# Designing a minibinder against a Shewanella DUF2787 domain-containing protein

The target is a DUF2787 domain-containing protein from Shewanella.

Target sequence: MKIHRETILPLPEPFYELLERQLGALNHPDLNSVTFNYRDPDYSYESGGYHPVEINLYRQDDCWYLNYFTDFAYCGGPFPELEKEMEVLFQEKQVYNSFFGRCYLEHADSQVRLLLENFCNYVEMEVYQVQVSAD

Starting binder sequence: MKKKYKEYTREELLQIIEDAIKDFFKYMGDYSDDFEEVKIFALEFVKFVLRQLPYYGVTVTEEEILDLVEKLKN

Computed backbone of the complex, before any changes:
């Protein structure tokens, strides 16, 4: 299983390798779309922890492509809810963050690299439970 | 405390802050001549980036961040 490598912004190779291993483990040759949800079961508004992550990939012509990477955080109130904090839209070449809103991917290159490097480290640290949705 | 988290050295944290300031200026593009207001906005963006990190024990002051903003203005 190979994921197409993005050319406008080089992403960390461990990020691709991690996702290629997870796609390969699904063992379903007919999938066209996969969503991985990474959750730290101890993350809460009160105690902090590792923010949830959702990653979507799709298949086209026997190649997999990154669609989005979304990082969530709790936002305040008596019943805090998870909201998008940062989102990379790989095919639209755009980034969202809750501070500036949307911008071009090449204008947020350091933030995207930091986000993805940290995510890979957190997977290595085994901080997440992973859920898979596929069709 | 049994929870694992990434420990940052001071050098690593300062590099993260410098990179955030550089991205901040890319977001801002052209800005007004009131650089004092721009510095405050940059400080708030750096705080936004730092809130996303699980880090431990290392302190960087607001004055240090503002000094970096002035050095990296270009």
């Amino acid at each position: 299983m190979k994921i197409h490598r993005e050319t406008i912004l080089p992403l960390p190779e461990p990020f691709y390798e991690l996702l290629e291993r997870q796609l390969g483990a699904l063992n379903h040759p007919d999938l066209n779309s996969v969503t991985f949800n990474y959750r730290d079961p101890d993350y809460s508004y009160e105690s902090g922890g590792y923010h949830p992550v959702e990653i979507n990939l799709y298949r086209q012509d026997d190649c997999w492509y990154l669609n989005y990477f979304t990082d969530f955080a709790y936002c305040g109130g008596p019943f805090p809810e998870l909201e998008k904090e940062m989102e990379v839209l790989f095919q639209e070449k755009q980034v969202y963050n809750s501070f500036f809103g949307r911008c071009y991917l090449e204008h947020a290159d350091s933030q995207v690299r930091l986000l993805l490097e940290n995510f890979c480290n957190y997977v290595e640290m085994e901080v997440y439970q992973v859920q898979v949705s596929a069709d | 405390m049994k929870k694992k988290y990434k420990e940052y050295t001071r050098e690593e944290l300062l590099q993260i802050i410098e990179d955030a300031i550089k991205d901040f200026f890319k977001y801002m593009g052209d800005y007004s001549d009131d650089f004092e207001e721009v510095k405050i906005f940059a400080l708030e963006f750096v705080k936004f980036v730092l809130r996303q990190l699980p880090y431990y024990g290392v302190t960087v002051t607001e004055e240090e961040i503002l000094d970096l903003v002035e050095k990296l203005k270009n």

All structures and effects described here are computational predictions, assessed where the two proteins meet, and none has been measured.

## 1. Binder position 53

The first mutant carries p.Leu53Lys, and the modelled interaction gets weaker. Leu53, in a binder loop, only grazes the target's Leu114 and Asn118. Lysine brushes Asn118 and Tyr122 instead, while the binder's Pro54 loses its packing against Tyr122. The swap probably costs nonpolar contact while introducing a charge that finds no partner. The starting design remains the template, the best design so far, on which the next swap is made.

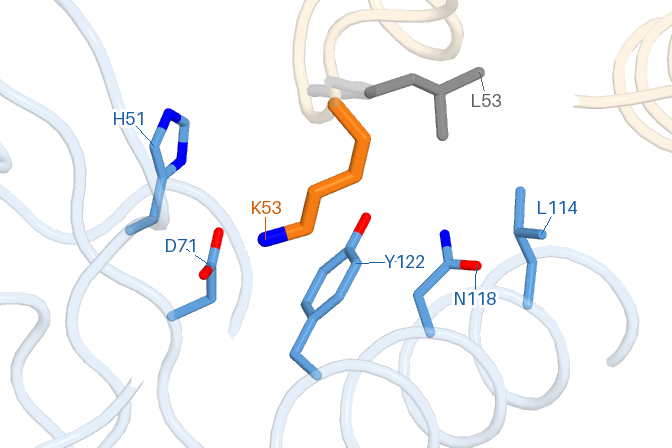
The p.Leu53Lys swap near target Leu114, Asn118 and Tyr122, with the old side chain in gray, the new one in orange and target residues in blue. Here and below, any dashes link polar atoms that lie close in one sampled model; the text goes by what most predictions agree on, which may be fewer bonds.

## 2. Binder position 3

With p.Lys3His, the modelled interaction is essentially unchanged. Lys3, in the binder's N-terminal loop, forms a salt bridge with the target's Asp40 and rests against Tyr50. Histidine, shorter and mostly uncharged, makes no lasting contact. The salt bridge therefore seems to contribute little, as is common for ion pairs exposed to water. The template keeps Lys3.

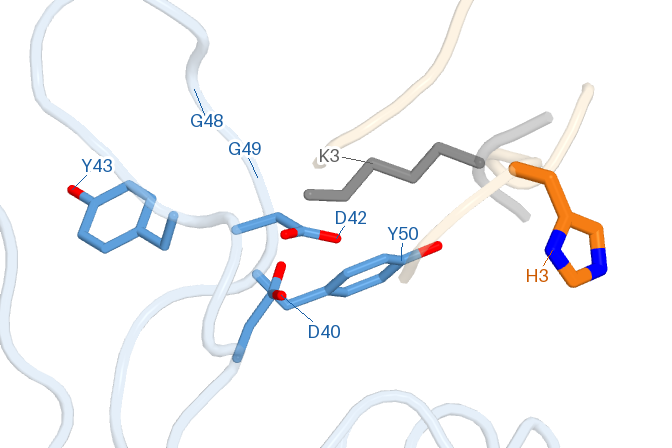
The p.Lys3His swap, with target Asp40, Asp42 and Tyr50.

## 3. Binder position 23

The swap p.Asp23Phe makes the modelled interaction stronger. Asp23, in the binder's first helix, hydrogen-bonds to the target's Ser110 and Gln111 but sits close to the like charge of Asp109. Phenylalanine gives up those bonds, retains contact with Ala108 and Gln111, and reaches Phe100, Cys103 and His107. The binder's Met28 also settles against target Phe100.

Covering this largely nonpolar patch and removing the repulsion apparently outweigh the losses, which include the salt bridge from binder Lys26 to Asp109. This mutant becomes the template.

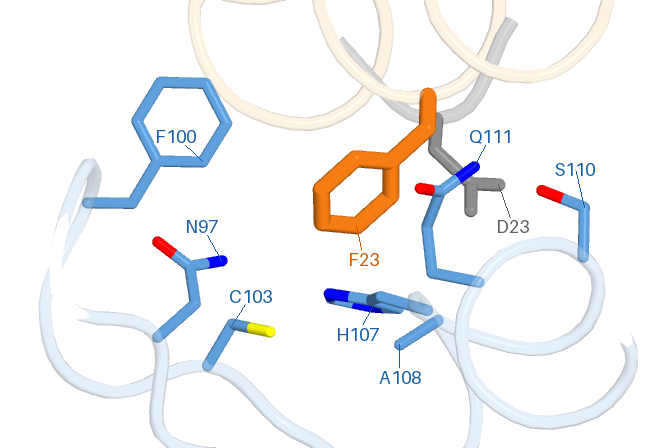
The p.Asp23Phe swap among target Phe100, Cys103, His107, Ala108, Ser110 and Gln111.

## 4. Binder position 54

For p.Pro54Phe, the modelled interaction stays about level. Pro54, in a binder loop, lies against the target's Tyr50 and Tyr122. Phenylalanine still meets Tyr50 but trades Tyr122 for Gly49. The larger ring seems to relocate contact without improving it, and the template retains proline.

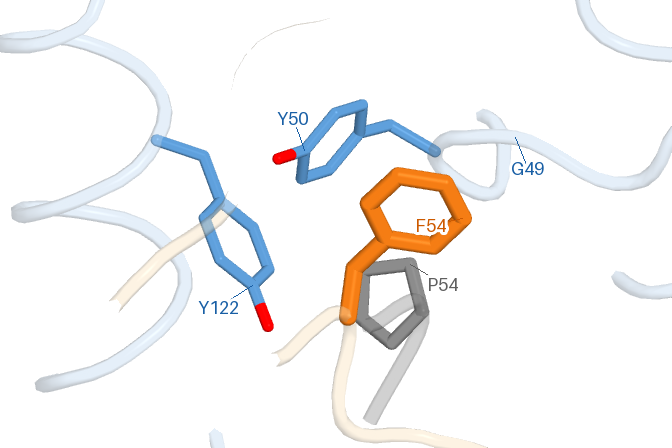
The p.Pro54Phe swap beside target Gly49, Tyr50 and Tyr122.

## 5. Binder position 28

Introducing p.Met28Arg leaves the modelled interaction much as it was. Met28, in the first helix, leans on the target's Phe100. Arginine preserves that packing and adds a hydrogen bond to the Phe100 backbone. A polar group must shed water to make such a bond, which may cancel the benefit here. The swap is not carried forward.

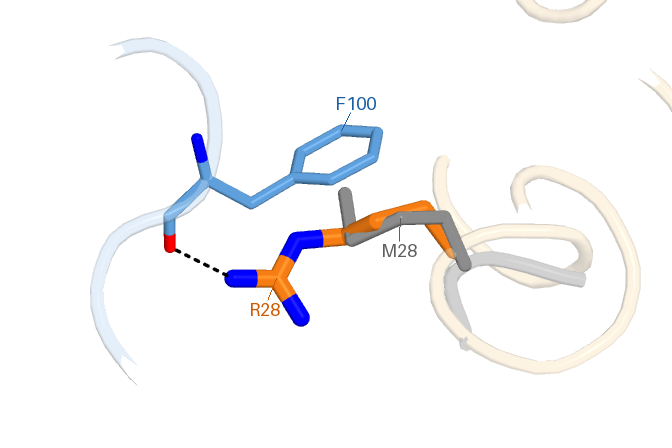
The p.Met28Arg swap next to target Phe100.

## 6. Binder position 23

The modelled interaction weakens with p.Phe23Glu. Glutamate behaves much like the original aspartate, hydrogen-bonding to the target's Ser110 and Gln111 while placing a negative charge near Asp109. The ring's contacts with Phe100, Cys103 and His107 disappear, and binder Lys26 and Met28 lose their packing on His107 and Phe100, respectively. Hydrogen bonds appear to be poor compensation for nonpolar coverage at this site, so Phe23 stays.

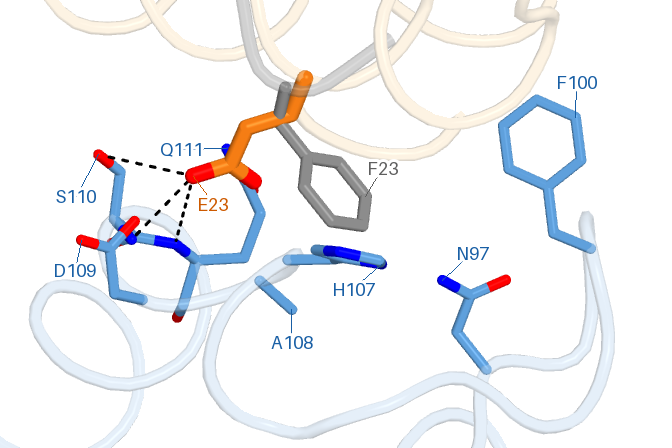
The p.Phe23Glu swap, with target Phe100, His107, Asp109, Ser110 and Gln111.

## 7. Binder position 45

The mutant p.Phe45Met gives a weaker modelled interaction. Phe45, in the binder's second helix, sits against the target's Phe99 and Phe100, and methionine touches the same residues. Elsewhere, binder Met28 gains contact with Phe99, and Tyr5 gains a backbone hydrogen bond to target Tyr50. These contacts do not account for the decline, but a flat, rigid ring may fit the aromatic pair better than a flexible chain does. The template keeps Phe45.

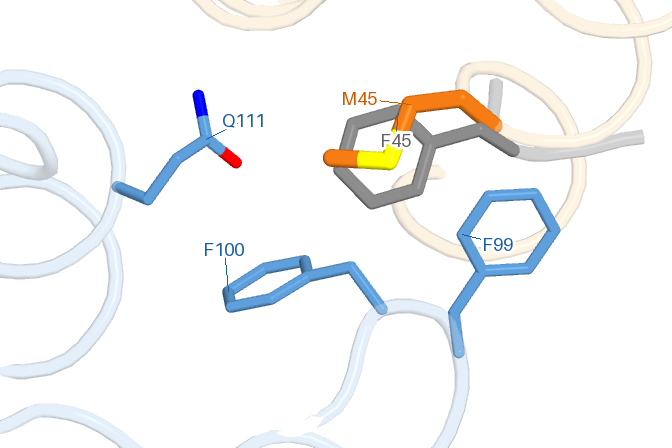
The p.Phe45Met swap beside target Phe99, Phe100 and Gln111.

## 8. Binder position 5

After p.Tyr5Lys, the modelled interaction shows no real change. In the template, this loop tyrosine only skims the target's Tyr50 and Met125, and lysine does the same. A side chain so loosely engaged probably has little influence on the interface, whether aromatic or charged. Tyr5 is retained.

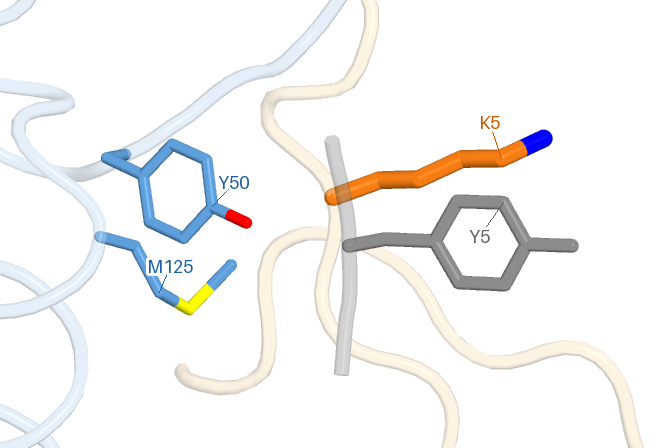
The p.Tyr5Lys swap near target Tyr50 and Met125.

## 9. Binder position 19

With p.Asp19Gly, the modelled interaction gets much weaker. Asp19, in the first helix, rests against the target's Ser110. Glycine has no side chain to offer and makes a backbone hydrogen bond to Ser110 instead. Lost packing and glycine's tendency to loosen helices could both contribute, although so small a change in contacts does not explain so large a drop. The template keeps Asp19.

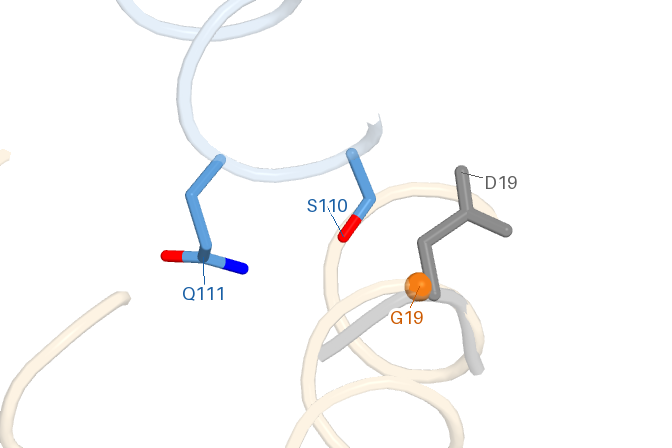
The p.Asp19Gly swap facing target Ser110 and Gln111.

## 10. Binder position 52

The swap p.Gln52Tyr weakens the modelled interaction. Gln52, in the second helix, contacts the target's Glu85. Tyrosine holds that contact and extends to Met86, but the backbone hydrogen bond between binder Lys4 and target Tyr50 is lost. One possibility is that accommodating the bulky ring shifts the binder, so that a local gain costs contact elsewhere. Gln52 remains.

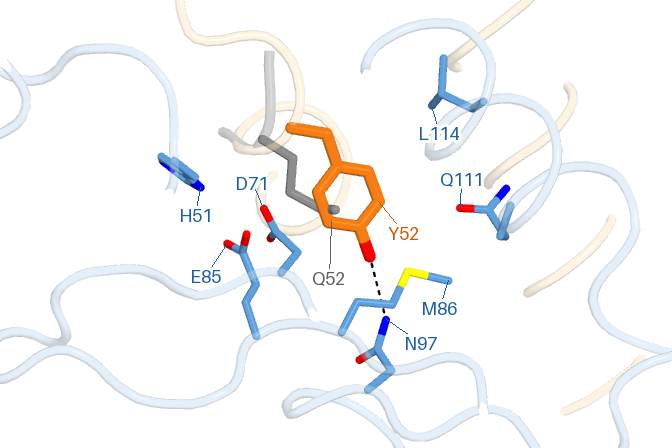
The p.Gln52Tyr swap, with target Glu85, Met86 and Asn97 among its neighbours.

## 11. Binder position 20

The modelled interaction holds about steady with p.Ala20Gly. Ala20, in the first helix, makes only glancing contact with the target's Gln111, as does glycine, so its methyl group seems to matter little. Since glycine is tolerated here, helix loosening alone is an unconvincing explanation for the drop at neighbouring position 19. The template is unchanged.

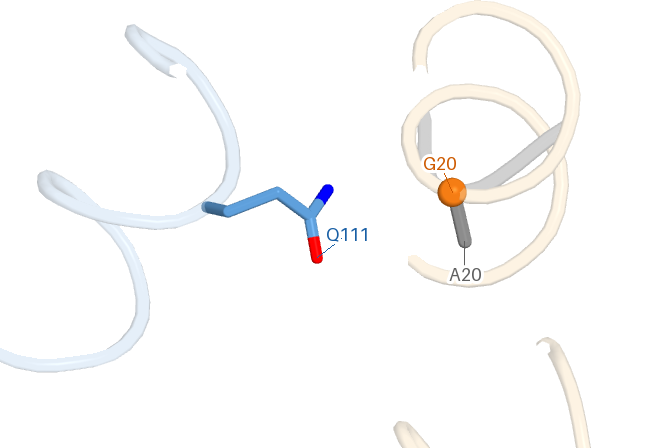
The p.Ala20Gly swap near target Gln111.

## 12. Binder position 23

For p.Phe23Met, the modelled interaction comes out weaker. Methionine still touches the target's Phe100, Ala108 and Gln111 but misses Cys103 and His107. Binder Lys26 also loses contact with His107, while Tyr27 exchanges its hydrogen bond to the target's Arg102 backbone for bonds to His107 and the Tyr104 backbone.

Like phenylalanine, methionine avoids the charge repulsion, so being nonpolar is apparently not enough. The breadth of the ring probably matters too, and Phe23 stays.

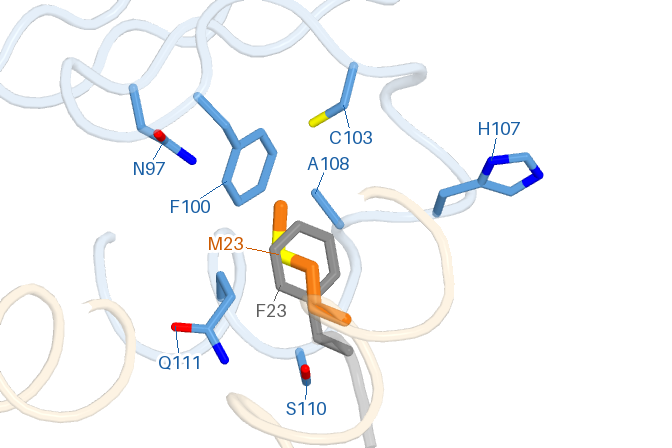
The p.Phe23Met swap among target Phe100, Cys103, His107, Ala108 and Gln111.

## 13. Binder position 27

Introducing p.Tyr27Val strengthens the modelled interaction. Tyr27, in the first helix, lies against the target's Phe100 and Cys103 and hydrogen-bonds to the backbone of Arg102. Valine gives up the bond but preserves the packing. The contacts alone do not explain the gain, though a compact side chain may fit more easily beside the binder's Phe23, one helical turn away. This mutant becomes the template, carrying Phe23 and Val27.

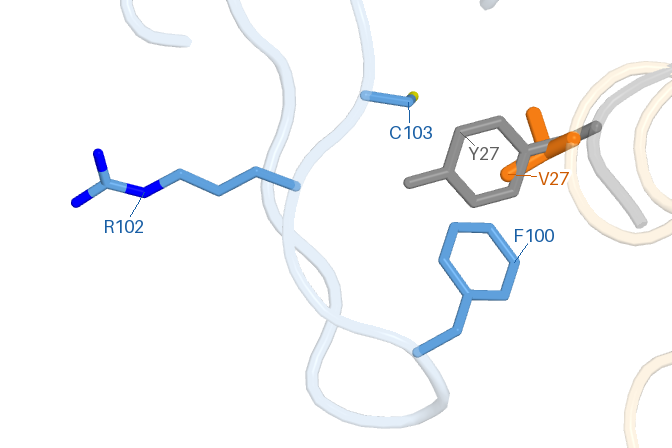
The p.Tyr27Val swap beside target Phe100, Arg102 and Cys103.

## 14. Binder position 28

When p.Met28Arg is made on this template, the modelled interaction gets stronger. Arginine maintains methionine's packing against the target's Phe100 and hydrogen-bonds to the backbones of both Phe100 and Arg102. In the second helix, binder Phe48 also gains contact with target Met86.

The same swap made no real difference in mutant 5, whose template differed only in having Tyr27. That tyrosine was itself bonded to the Arg102 backbone, so replacing it with valine plausibly frees the site for arginine. A swap's value can thus depend on its neighbours. Arg28 joins the template.

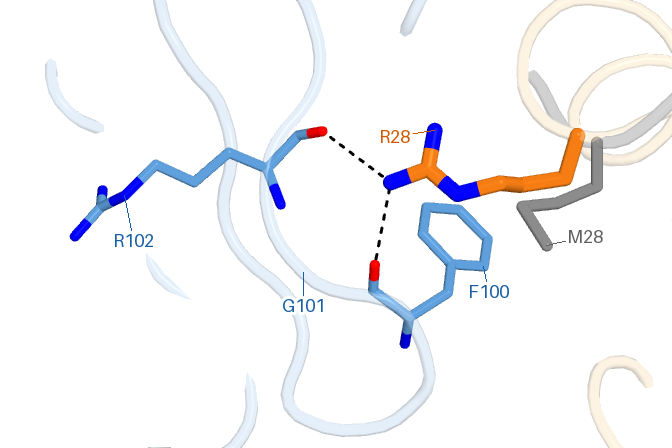
The p.Met28Arg swap along target Phe100, Gly101 and Arg102.

## 15. Binder position 38

The mutant p.Val38Leu has about the same modelled interaction as the template. Neither valine nor leucine at this position in the second helix makes lasting contact with the target. The contact between binder Phe48 and target Met86 disappears at no evident cost, suggesting that it was not the main source of the previous gain. Val38 is kept.

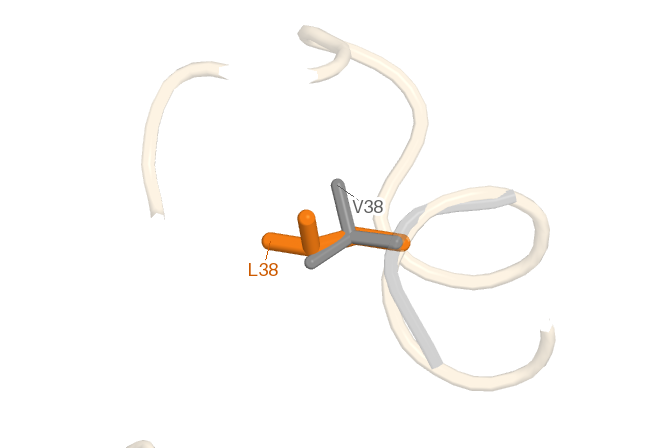
The p.Val38Leu swap, with no target residue close enough to be drawn.

## 16. Binder position 19

With p.Asp19Asn, the modelled interaction is effectively unaltered. Asparagine is close to aspartate in size and shape and rests against the target's Ser110 in the same way. Taken with the glycine mutant, this suggests that the position needs a side chain but not a negative charge. The template retains Asp19.

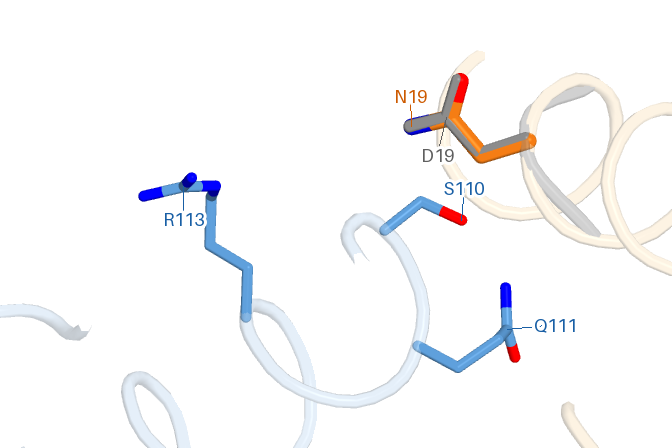
The p.Asp19Asn swap near target Ser110, Gln111 and Arg113.

## What the predictions favor

The best design is mutant 14, which combines p.Asp23Phe + p.Tyr27Val + p.Met28Arg, all in the first helix. Its interface is predicted with confidence, and its modelled interaction is much stronger than that of the starting design.

Final binder sequence: MKKKYKEYTREELLQIIEDAIKFFFKVRGDYSDDFEEVKIFALEFVKFVLRQLPYYGVTVTEEEILDLVEKLKN

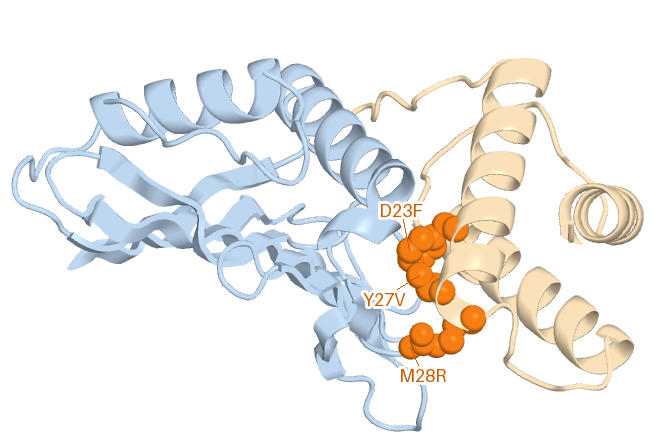
The final complex, with the target in pale blue, the binder in pale orange and the side chains that differ from the start as orange spheres.

The predictions favor close nonpolar packing around the target's Phe99, Phe100, Cys103 and His107. Binder position 23 does best with an aromatic ring spanning Phe100 to Gln111, and position 45 prefers phenylalanine to methionine against Phe99 and Phe100. A compact valine at 27 suits the surface beside Cys103, and in its company arginine at 28 can hydrogen-bond to the target's backbone at Phe100 and Arg102. At 19, aspartate or asparagine serves against Ser110.

Other contacts persist without having been tested by a swap. Binder Phe41, Glu44 and Phe48 gather around target Phe99, Ile16 meets Leu114, and Lys4 and Tyr8 hydrogen-bond to Tyr50 and Asn118, respectively. The swaps tried at binder positions 3, 5, 20, 38 and 54 make little difference.

The predictions disfavor glycine at binder position 19 most sharply. They also argue against an acidic residue at 23 near the target's Asp109, methionine in place of the rings at 23 and 45, tyrosine at 52 and lysine at 53.